Scientist: The target is the galactitol-specific phosphotransferase enzyme IIB component from Tissierellales: MKAKKQVVILVACGSGIATSTLAADAIKDICDEIGIDAVIKKSNMSEILTKAQDVDVVFTTNKYSETLPVPSLSVTSLITGIGEDEIRKKCKELLSKIAENV

The starting binder is a nanobody: QVQLVESGGGLVQAGGSLRLSCAASGFTDDIYRMHWYRQAPGKEREWVAAILVKIDFTHYADSVKGRFTISRDNAKNTVYLQMNSLKPEDTAVYYCNVETRRPGTEFESYWGQGTQVTVSS

Co-folded model of the target and the binder:
């Protein structure tokens, strides 16, 4: 059986750990829904540039995410619930594309 | 032994163009992502552009979006940076960075020696 490559996901939050946990759980649910094998890491914003180099994709809870050297998407809508259907669609599209590359 | 060799740097007037190349050799793992970074004197190294090799997904820093294009020639393991509409603030040493992806969750990262780009006003 071939060794599998997992999608390595960083979820970064500019506020407390509860927000990053909520976002990470939502991303996990999306991965399960579309059948992606993923490892999800959490971080604060001060660590994001260092940790981004070791992941496939970054999700942030900030509206205007930093310019990062890997694909990224702001998912504040997963926390607020406002526009959740649209952001979930965007997450699925991005994750599917990343999984093809892995 | 892994080697990354940048070329194509030089002196150009503002508004001009340059094409940087990074030739990659000696890799035993599949190349996963390729980047360009740059570092101006007295400043921190900053990310410029990235390409995900299998699907040609490209991504750019805001400061270069619309002016720079990253591309690759998979047959030669070479990545390019086409730099158009150059500005004096683009003056820097440009570095090639290559990442490999191993089974599981592992990444390895390799850096070139850099090539100087100087844009005169």
């Amino acid at each position: 059986m071939k060794a599998k490559k997992q999608v390595v996901i960083l979820v970064a939050c500019g506020s407390g750990i509860a927000t990053s946990t909520l976002a990470a759980d939502a991303i996990k649910d999306i991965c399960d829904e579309i059948g992606i094998d993923a490892v999800i890491k959490k971080s604060n914003m001060s660590e994001i540039l260092t940790k981004a180099q070791d992941v496939d994709v970054v999700f942030t809870t900030n509206k205007y995410s930093e310019t990062l050297p890997v694909p990224s998407l702001s998912v504040t809508s997963l926390i607020t619930g406002i526009g959740e259907d649209e952001i979930r669609k965007k997450c699925k599209e991005l994750l599917s594309k990343i999984a093809e590359n892995v | 032994q892994v080697q990354l060799v940048e070329s194509g740097g030089g002196l150009v007037q503002a508004g001009g163009s340059l094409r940087l190349s990074c030739a990659a050799s000696g890799f035993t793992d599949d190349i996963y992502r390729m980047h360009w970074y740059r570092q101006a004197p007295g400043k921190e190294r900053e990310w410029v552009a990235a390409i995900l090799v299998k699907i040609d997904f490209t991504h750019y820093a805001d400061s270069v979006k619309g002016r720079f294009t990253i591309s690759r020639d998979n047959a030669k393991n070479t990545v390019y940076l086409q730099m158009n509409s150059l500005k004096p603030e683009d003056t820097a040493v440009y570095y090639c960075n290559v990442e490999t992806r191993r089974p599981g969750t592992e990444f390895e990262s390799y850096w070139g020696q850099g090539t100087q780009v100087t844009v005169s006003s």

Where does it sit?

Colleague: Mainly against the target's N-terminal stretch, its acidic Asp54-Val55-Asp56 loop, its loop from Thr67 to Pro71, and the helix ending at Asn101. Numbering is sequential along each chain, with no antibody scheme. Every structure and binding outcome here is computed rather than measured.

Scientist: Take F107K, in CDR3. Phe107 rests against the target's Val8, Asp54, Val55 and Asp56. Does the binder attach better afterward?

Colleague: No, it is predicted to attach less well, and it has no reliable pose. Lysine might seem suited to the aspartates, but it probably cannot replace the ring's cover over the valines.

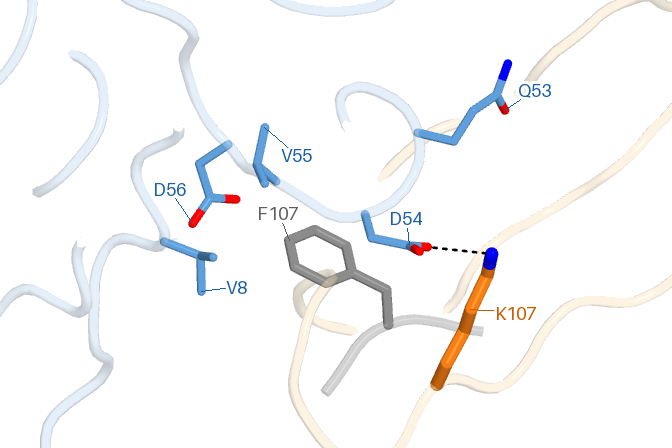
F107K, with the old side chain gray, the new one orange, and target residues including Val8, Asp54 and Asp56 blue. Here and below, any dashes link polar atoms that lie close in one sampled model; a bond that most other predictions lack is treated as absent in the text.

Scientist: Next come L52V and R101M. Leu52 in CDR2 touches target Pro71 and Asn101. Arg101 in CDR3 hydrogen-bonds to the target's Gln6 backbone and forms a salt bridge with its Asp56. Does this variant gain or lose affinity?

Colleague: It loses predicted affinity against the reference, the best design so far, which is still the starting one. Its placement is uncertain. Valine has less reach and methionine has no charge, so either replacement could be responsible.

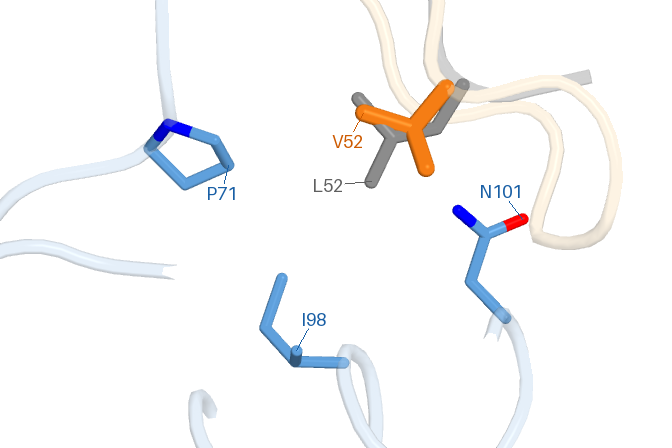
L52V laid onto the earlier design's pose, beside target Pro71, Ile98 and Asn101.

Scientist: What about R33Q with F107I? Arg33 in CDR1 hydrogen-bonds to the backbone of target Val55, which Phe107 also covers. What's the predicted effect on binding?

Colleague: Negative. No dependable pose emerges. Losing the charge near the acidic loop or losing the broad ring could each matter.

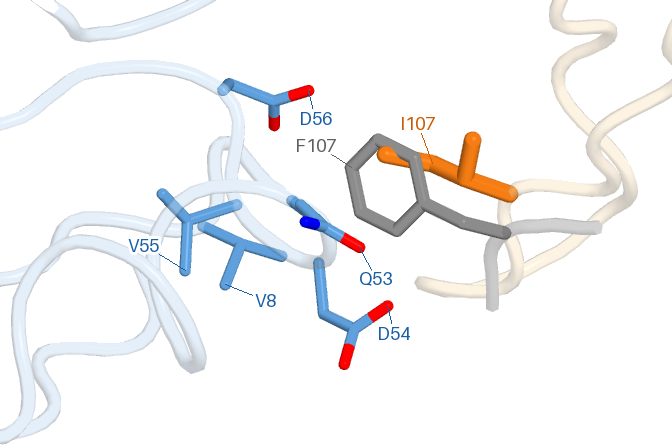
F107I beside target Val8, Asp54, Val55 and Asp56.

Scientist: R33N alone replaces that arginine bonded to target Val55. Is this a stronger binder than the reference, or a weaker one?

Colleague: A weaker one, as modelled, with too uncertain a placement to read contacts. Asparagine is short and neutral, so the position probably benefits from arginine's reach or charge.

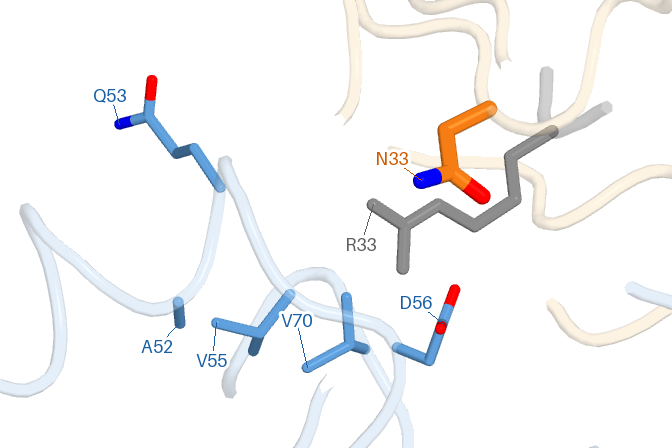
R33N near target Gln53, Val55 and Asp56.

Scientist: Now Y32I and E99K. Tyr32 in CDR1 hydrogen-bonds to target Asp56 and touches Asn101, while Glu99 in CDR3 only grazes target Gln53. Does the binder attach better?

Colleague: Yes, it is predicted to attach far better, and this becomes the reference. Ile32 bonds through its backbone to target Asn101. Lys99 bonds to the target's Gln53 backbone and forms a salt bridge with its Asp54, and binder Arg101 gains contact with target Lys5. Turning a negative charge positive beside an acidic loop is a plausible reason, although neither replacement appears alone.

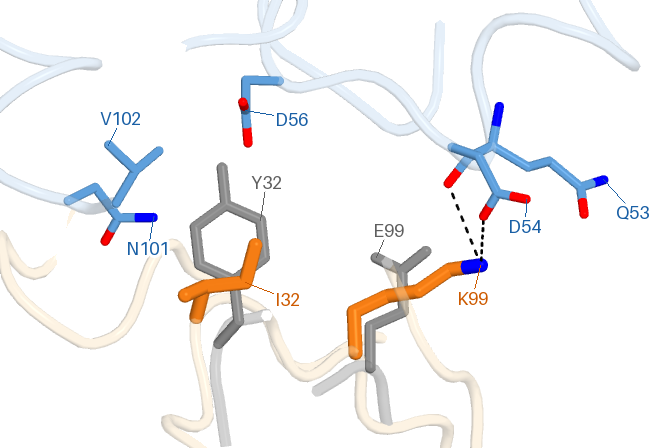
Y32I and E99K with target Gln53, Asp54, Asp56 and Asn101.

Scientist: V53R and H59Y are both in CDR2. Val53 hardly reaches target Asn101. His59 bonds to the target backbone at Leu68 and Pro69 and lies against Pro69 and Val70. Is affinity gained or lost?

Colleague: The variant gains computed affinity, and both replacements carry forward. Arg53 makes a backbone hydrogen bond to target Asn101. Tyr59 keeps the bond to target Pro69 and extends its packing to Pro71. Binder Phe57 picks up target Leu94, while binder Arg33 loses a bond to the target's Gln53 backbone. Wider nonpolar contact or the new bond could explain the gain.

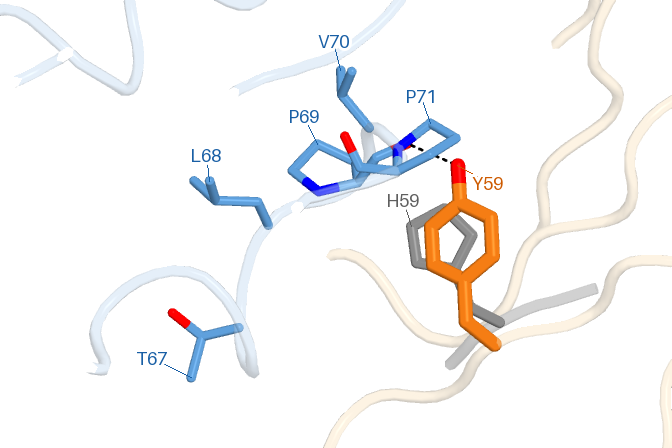
H59Y along the target loop from Thr67 to Pro71.

Scientist: L52W enlarges the leucine touching target Pro71 and Asn101. What's the effect on binding?

Colleague: Strongly negative, in the prediction. Trp52 keeps those partners and adds target Asp56 and Ile98, and binder Arg33 regains its bond to target Gln53. But the binder's Asp30, His35 and Arg53 lose contacts with the target's Lys5, Pro69 and Asn101, respectively. The bulky ring probably pushes its neighbours out of place.

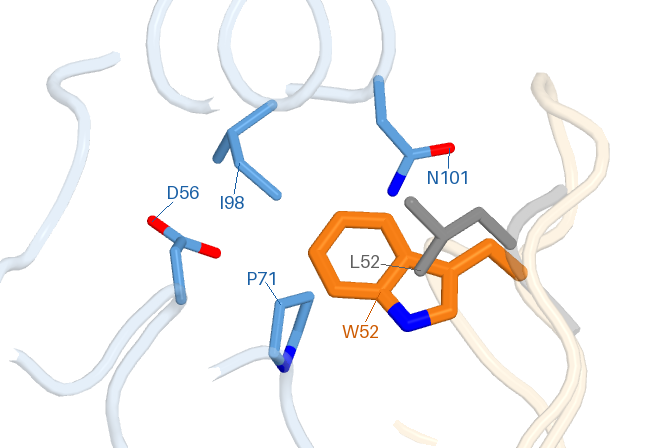
L52W among target Asp56, Pro71, Ile98 and Asn101.

Scientist: Y59L replaces the tyrosine that bonds to target Pro69 and covers Pro69 through Pro71. Stronger or weaker?

Colleague: A stronger binder by prediction, and the new reference. Leu59 gives up the hydrogen bond and touches just Val70 and Pro71 of the target. Binder Arg33 gains the target's Gln53 backbone and Val70, and framework Tyr37 bonds to target Gln53, though binder Phe57 leaves target Lys97. A smaller hydrophobic side chain may suit this nonpolar loop and let nearby residues settle closer.

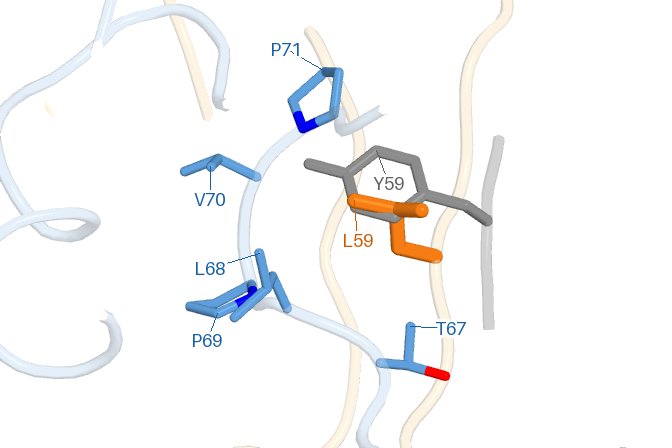
Y59L beside target Pro69, Val70 and Pro71.

Scientist: Consider R33Y with L52W. Arg33 now bonds to the target backbone at Gln53 and Val55 and touches Val70. Leu52 still meets target Pro71 and Asn101. Does the binder attach better?

Colleague: No, it is expected to attach far less well. Tyr33 bonds to target Asp56 instead, and Trp52 spreads onto target Lys97 and Ile98. Binder Arg53 loses its bond to target Asn101, and binder Phe57 loses target Leu94. Crowding at position 52 is a likely contributor.

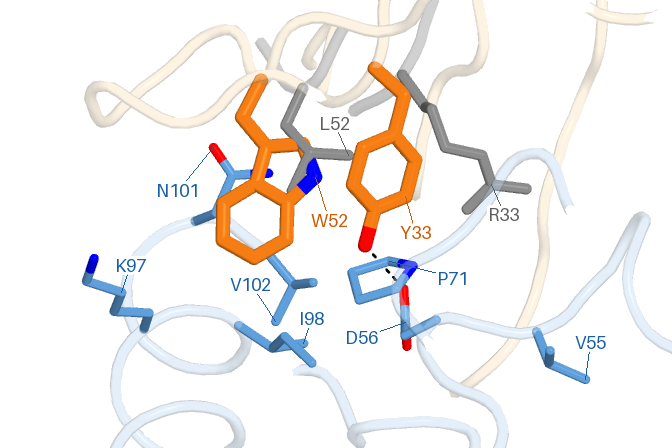
R33Y and L52W with target Asp56, Pro71, Lys97, Ile98 and Asn101.

Scientist: And L52W with F107Y? That changes the same leucine, plus the ring over target Val8 and the acidic loop. Does affinity rise or fall?

Colleague: Predicted affinity falls sharply. Tyr107 gains a hydrogen bond to target Asp56 but leaves Val8. Trp52 adds target Val70, while binder Arg33 loses that contact and binder Tyr37 and Arg53 lose their hydrogen bonds. The added contacts apparently fail to repay the disturbance.

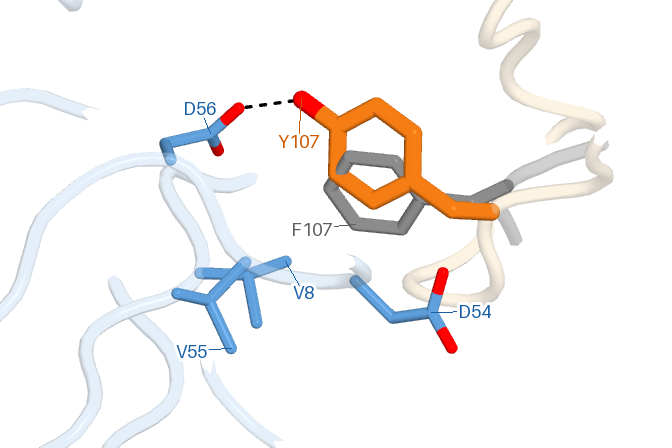
F107Y with target Val8, Asp54, Val55 and Asp56.

Scientist: R33Y with F107Y changes the arginine on the target's Gln53 and Val55 backbone and that same ring over its Val8. What's the predicted effect?

Colleague: Negative. Tyr33 bonds to the target backbone at Val55 and Asp56 and touches Val70 and Pro71. Tyr107 again trades target Val8 for a bond to Asp56, and binder Gly104 loses its backbone pairing with target Lys4. The cost may lie in the missing charge, a loosened CDR3, or both.

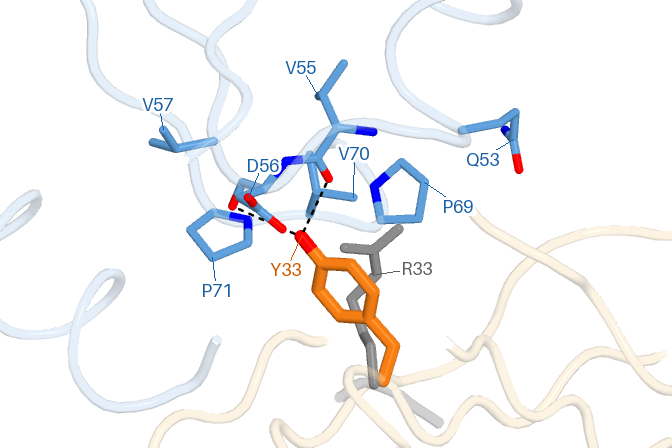
R33Y near target Gln53, Val55, Asp56, Val70 and Pro71.

Scientist: Next are I55T and R102N. Ile55 in CDR2 lies against target Lys97, Glu100 and Asn101, while Arg102 in CDR3 just brushes target Lys5. Is the binder stronger or weaker?

Colleague: Weaker, as computed. Thr55 retains only target Lys97, and Asn102 remains marginal. Reduced packing on the helix is the more visible explanation, but removing the arginine's charge could also count.

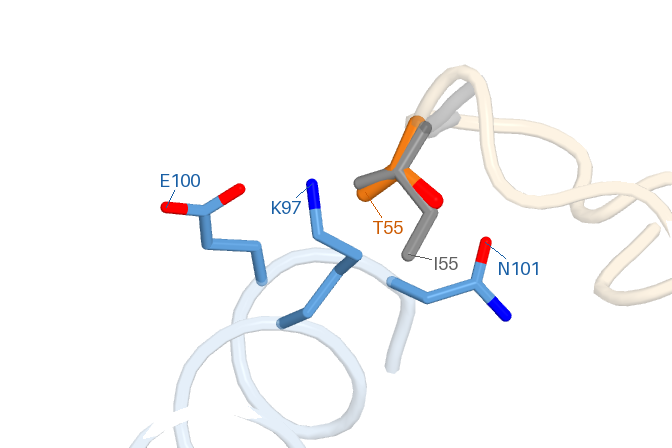
I55T beside target Lys97, Glu100 and Asn101.

Scientist: Suppose L52W goes alone into the present reference, with Leu59 in place and Leu52 on target Pro71 and Asn101. Does it attach better?

Colleague: No, the modelled attachment is far poorer. Trp52 adds target Val70, binder Arg33 loses it, and binder Tyr37 and Arg53 lose their bonds to target Gln53 and Asn101. So tryptophan alone is enough for a large predicted loss, probably through its bulk.

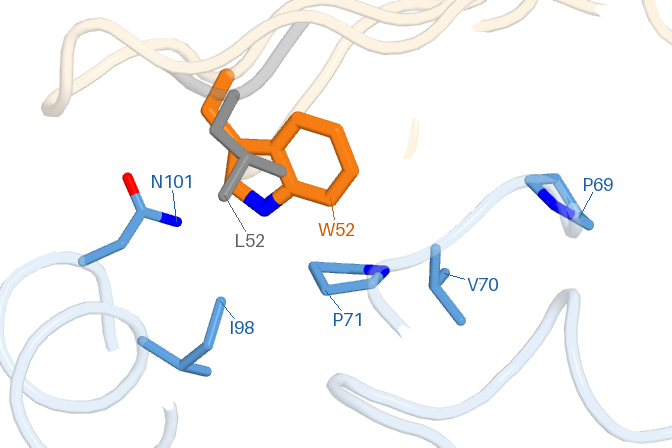
L52W with target Val70, Pro71 and Asn101.

Scientist: Then pair L52W with F57I. Phe57 in CDR2 shares target Pro71 with Leu52 and also touches target Leu94. Does that gain or lose affinity against the reference?

Colleague: It loses predicted affinity, though less severely than L52W alone. Trp52 touches target Val70 and Pro71, and Ile57 touches target Pro71 and Lys97. The binder's own Asp56 gains a backbone bond to target Lys97, while its Ile32 loses the one to target Asn101. A smaller neighbour may partly accommodate the tryptophan.

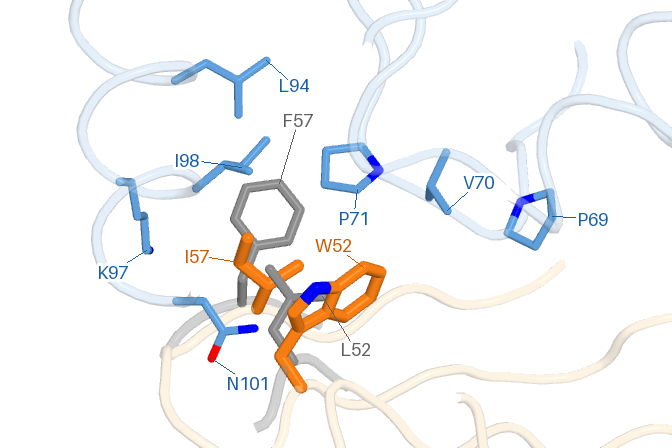
L52W and F57I near target Val70, Pro71, Leu94 and Lys97.

Scientist: L52T and I55H replace the leucine on target Pro71 and Asn101 and the isoleucine along the target helix. What's the effect?

Colleague: Strongly negative for predicted binding. Thr52 hydrogen-bonds to target Asn101 but leaves Pro71, and His55 scarcely meets target Asn101. Binder Arg53 gains a bond to the target's Val102 backbone, but binder Ile32 loses its bond, and binder Asp56 approaches the like-charged target Glu100. This patch seems to prefer nonpolar packing, though the two replacements cannot be separated.

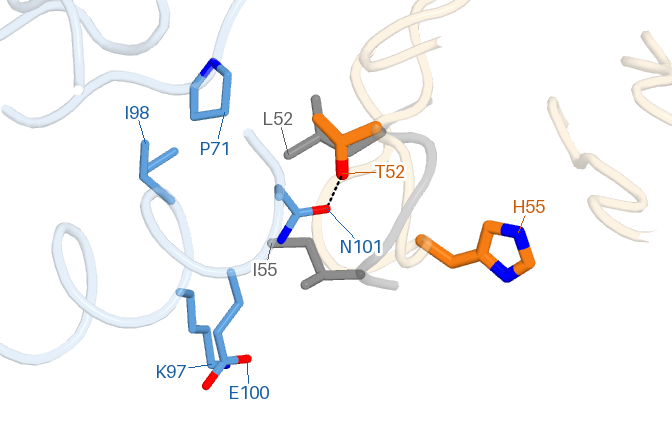
L52T and I55H with target Pro71, Lys97, Glu100 and Asn101.

Scientist: R53K changes the arginine whose backbone bonds to target Asn101. Stronger or weaker?

Colleague: Neither; it is predicted to bind about equally, so the reference keeps Arg53. Lys53 makes the same bond, which presumably depends little on which of these positive side chains is attached.

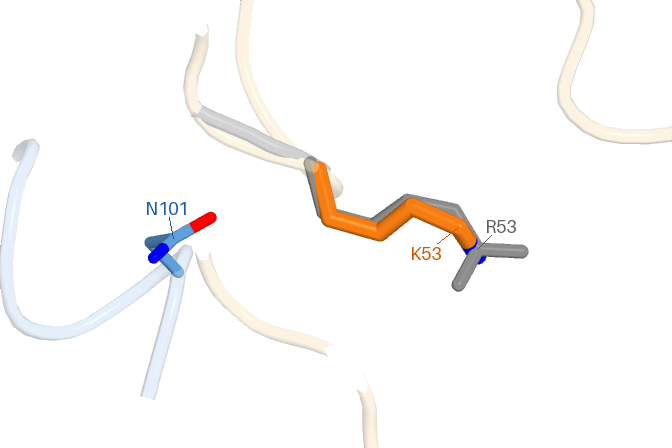
R53K beside target Asn101.

Scientist: Which design is best overall?

Colleague: The one carrying Y32I, V53R, H59L and E99K, predicted to bind far better than the start, with a confidently modelled interface: QVQLVESGGGLVQAGGSLRLSCAASGFTDDIIRMHWYRQAPGKEREWVAAILRKIDFTLYADSVKGRFTISRDNAKNTVYLQMNSLKPEDTAVYYCNVKTRRPGTEFESYWGQGTQVTVSS

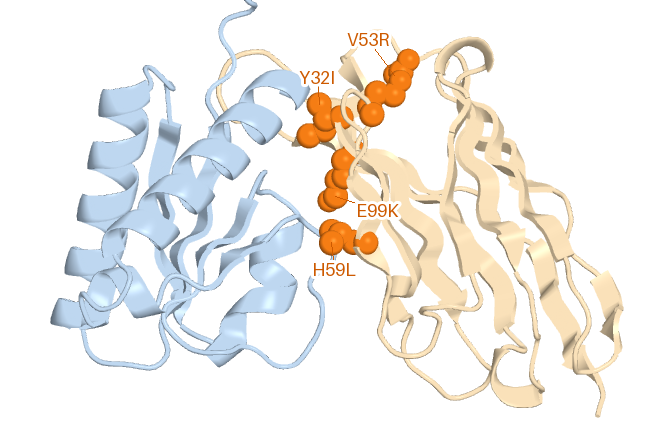
The final complex, with the target pale blue, the binder pale orange and side chains that differ from the start as orange spheres.

Scientist: What does this target want from a binder?

Colleague: The predictions favor long, positive side chains at binder positions 33, 99 and 101, facing the target's Gln53 to Asp56 stretch. They favor phenylalanine at 107 over target Val8 and Val55, with binder Gly104 pairing with the target's N-terminal backbone. Against the target's Val70, Pro71 and nearby helix, they favor a hydrophobic CDR2 face of Leu52, Ile55, Phe57 and Leu59. Position 53 accepts arginine or lysine. Several of these preferences rest on paired replacements, so they are less certain than those at 33, 52, 59 and 107.

The predictions argue against tryptophan at 52, lysine at 107, a short neutral residue at 33, and making 52 and 55 polar together. An extra contact or hydrogen bond appears to be worth little here if it displaces those around it.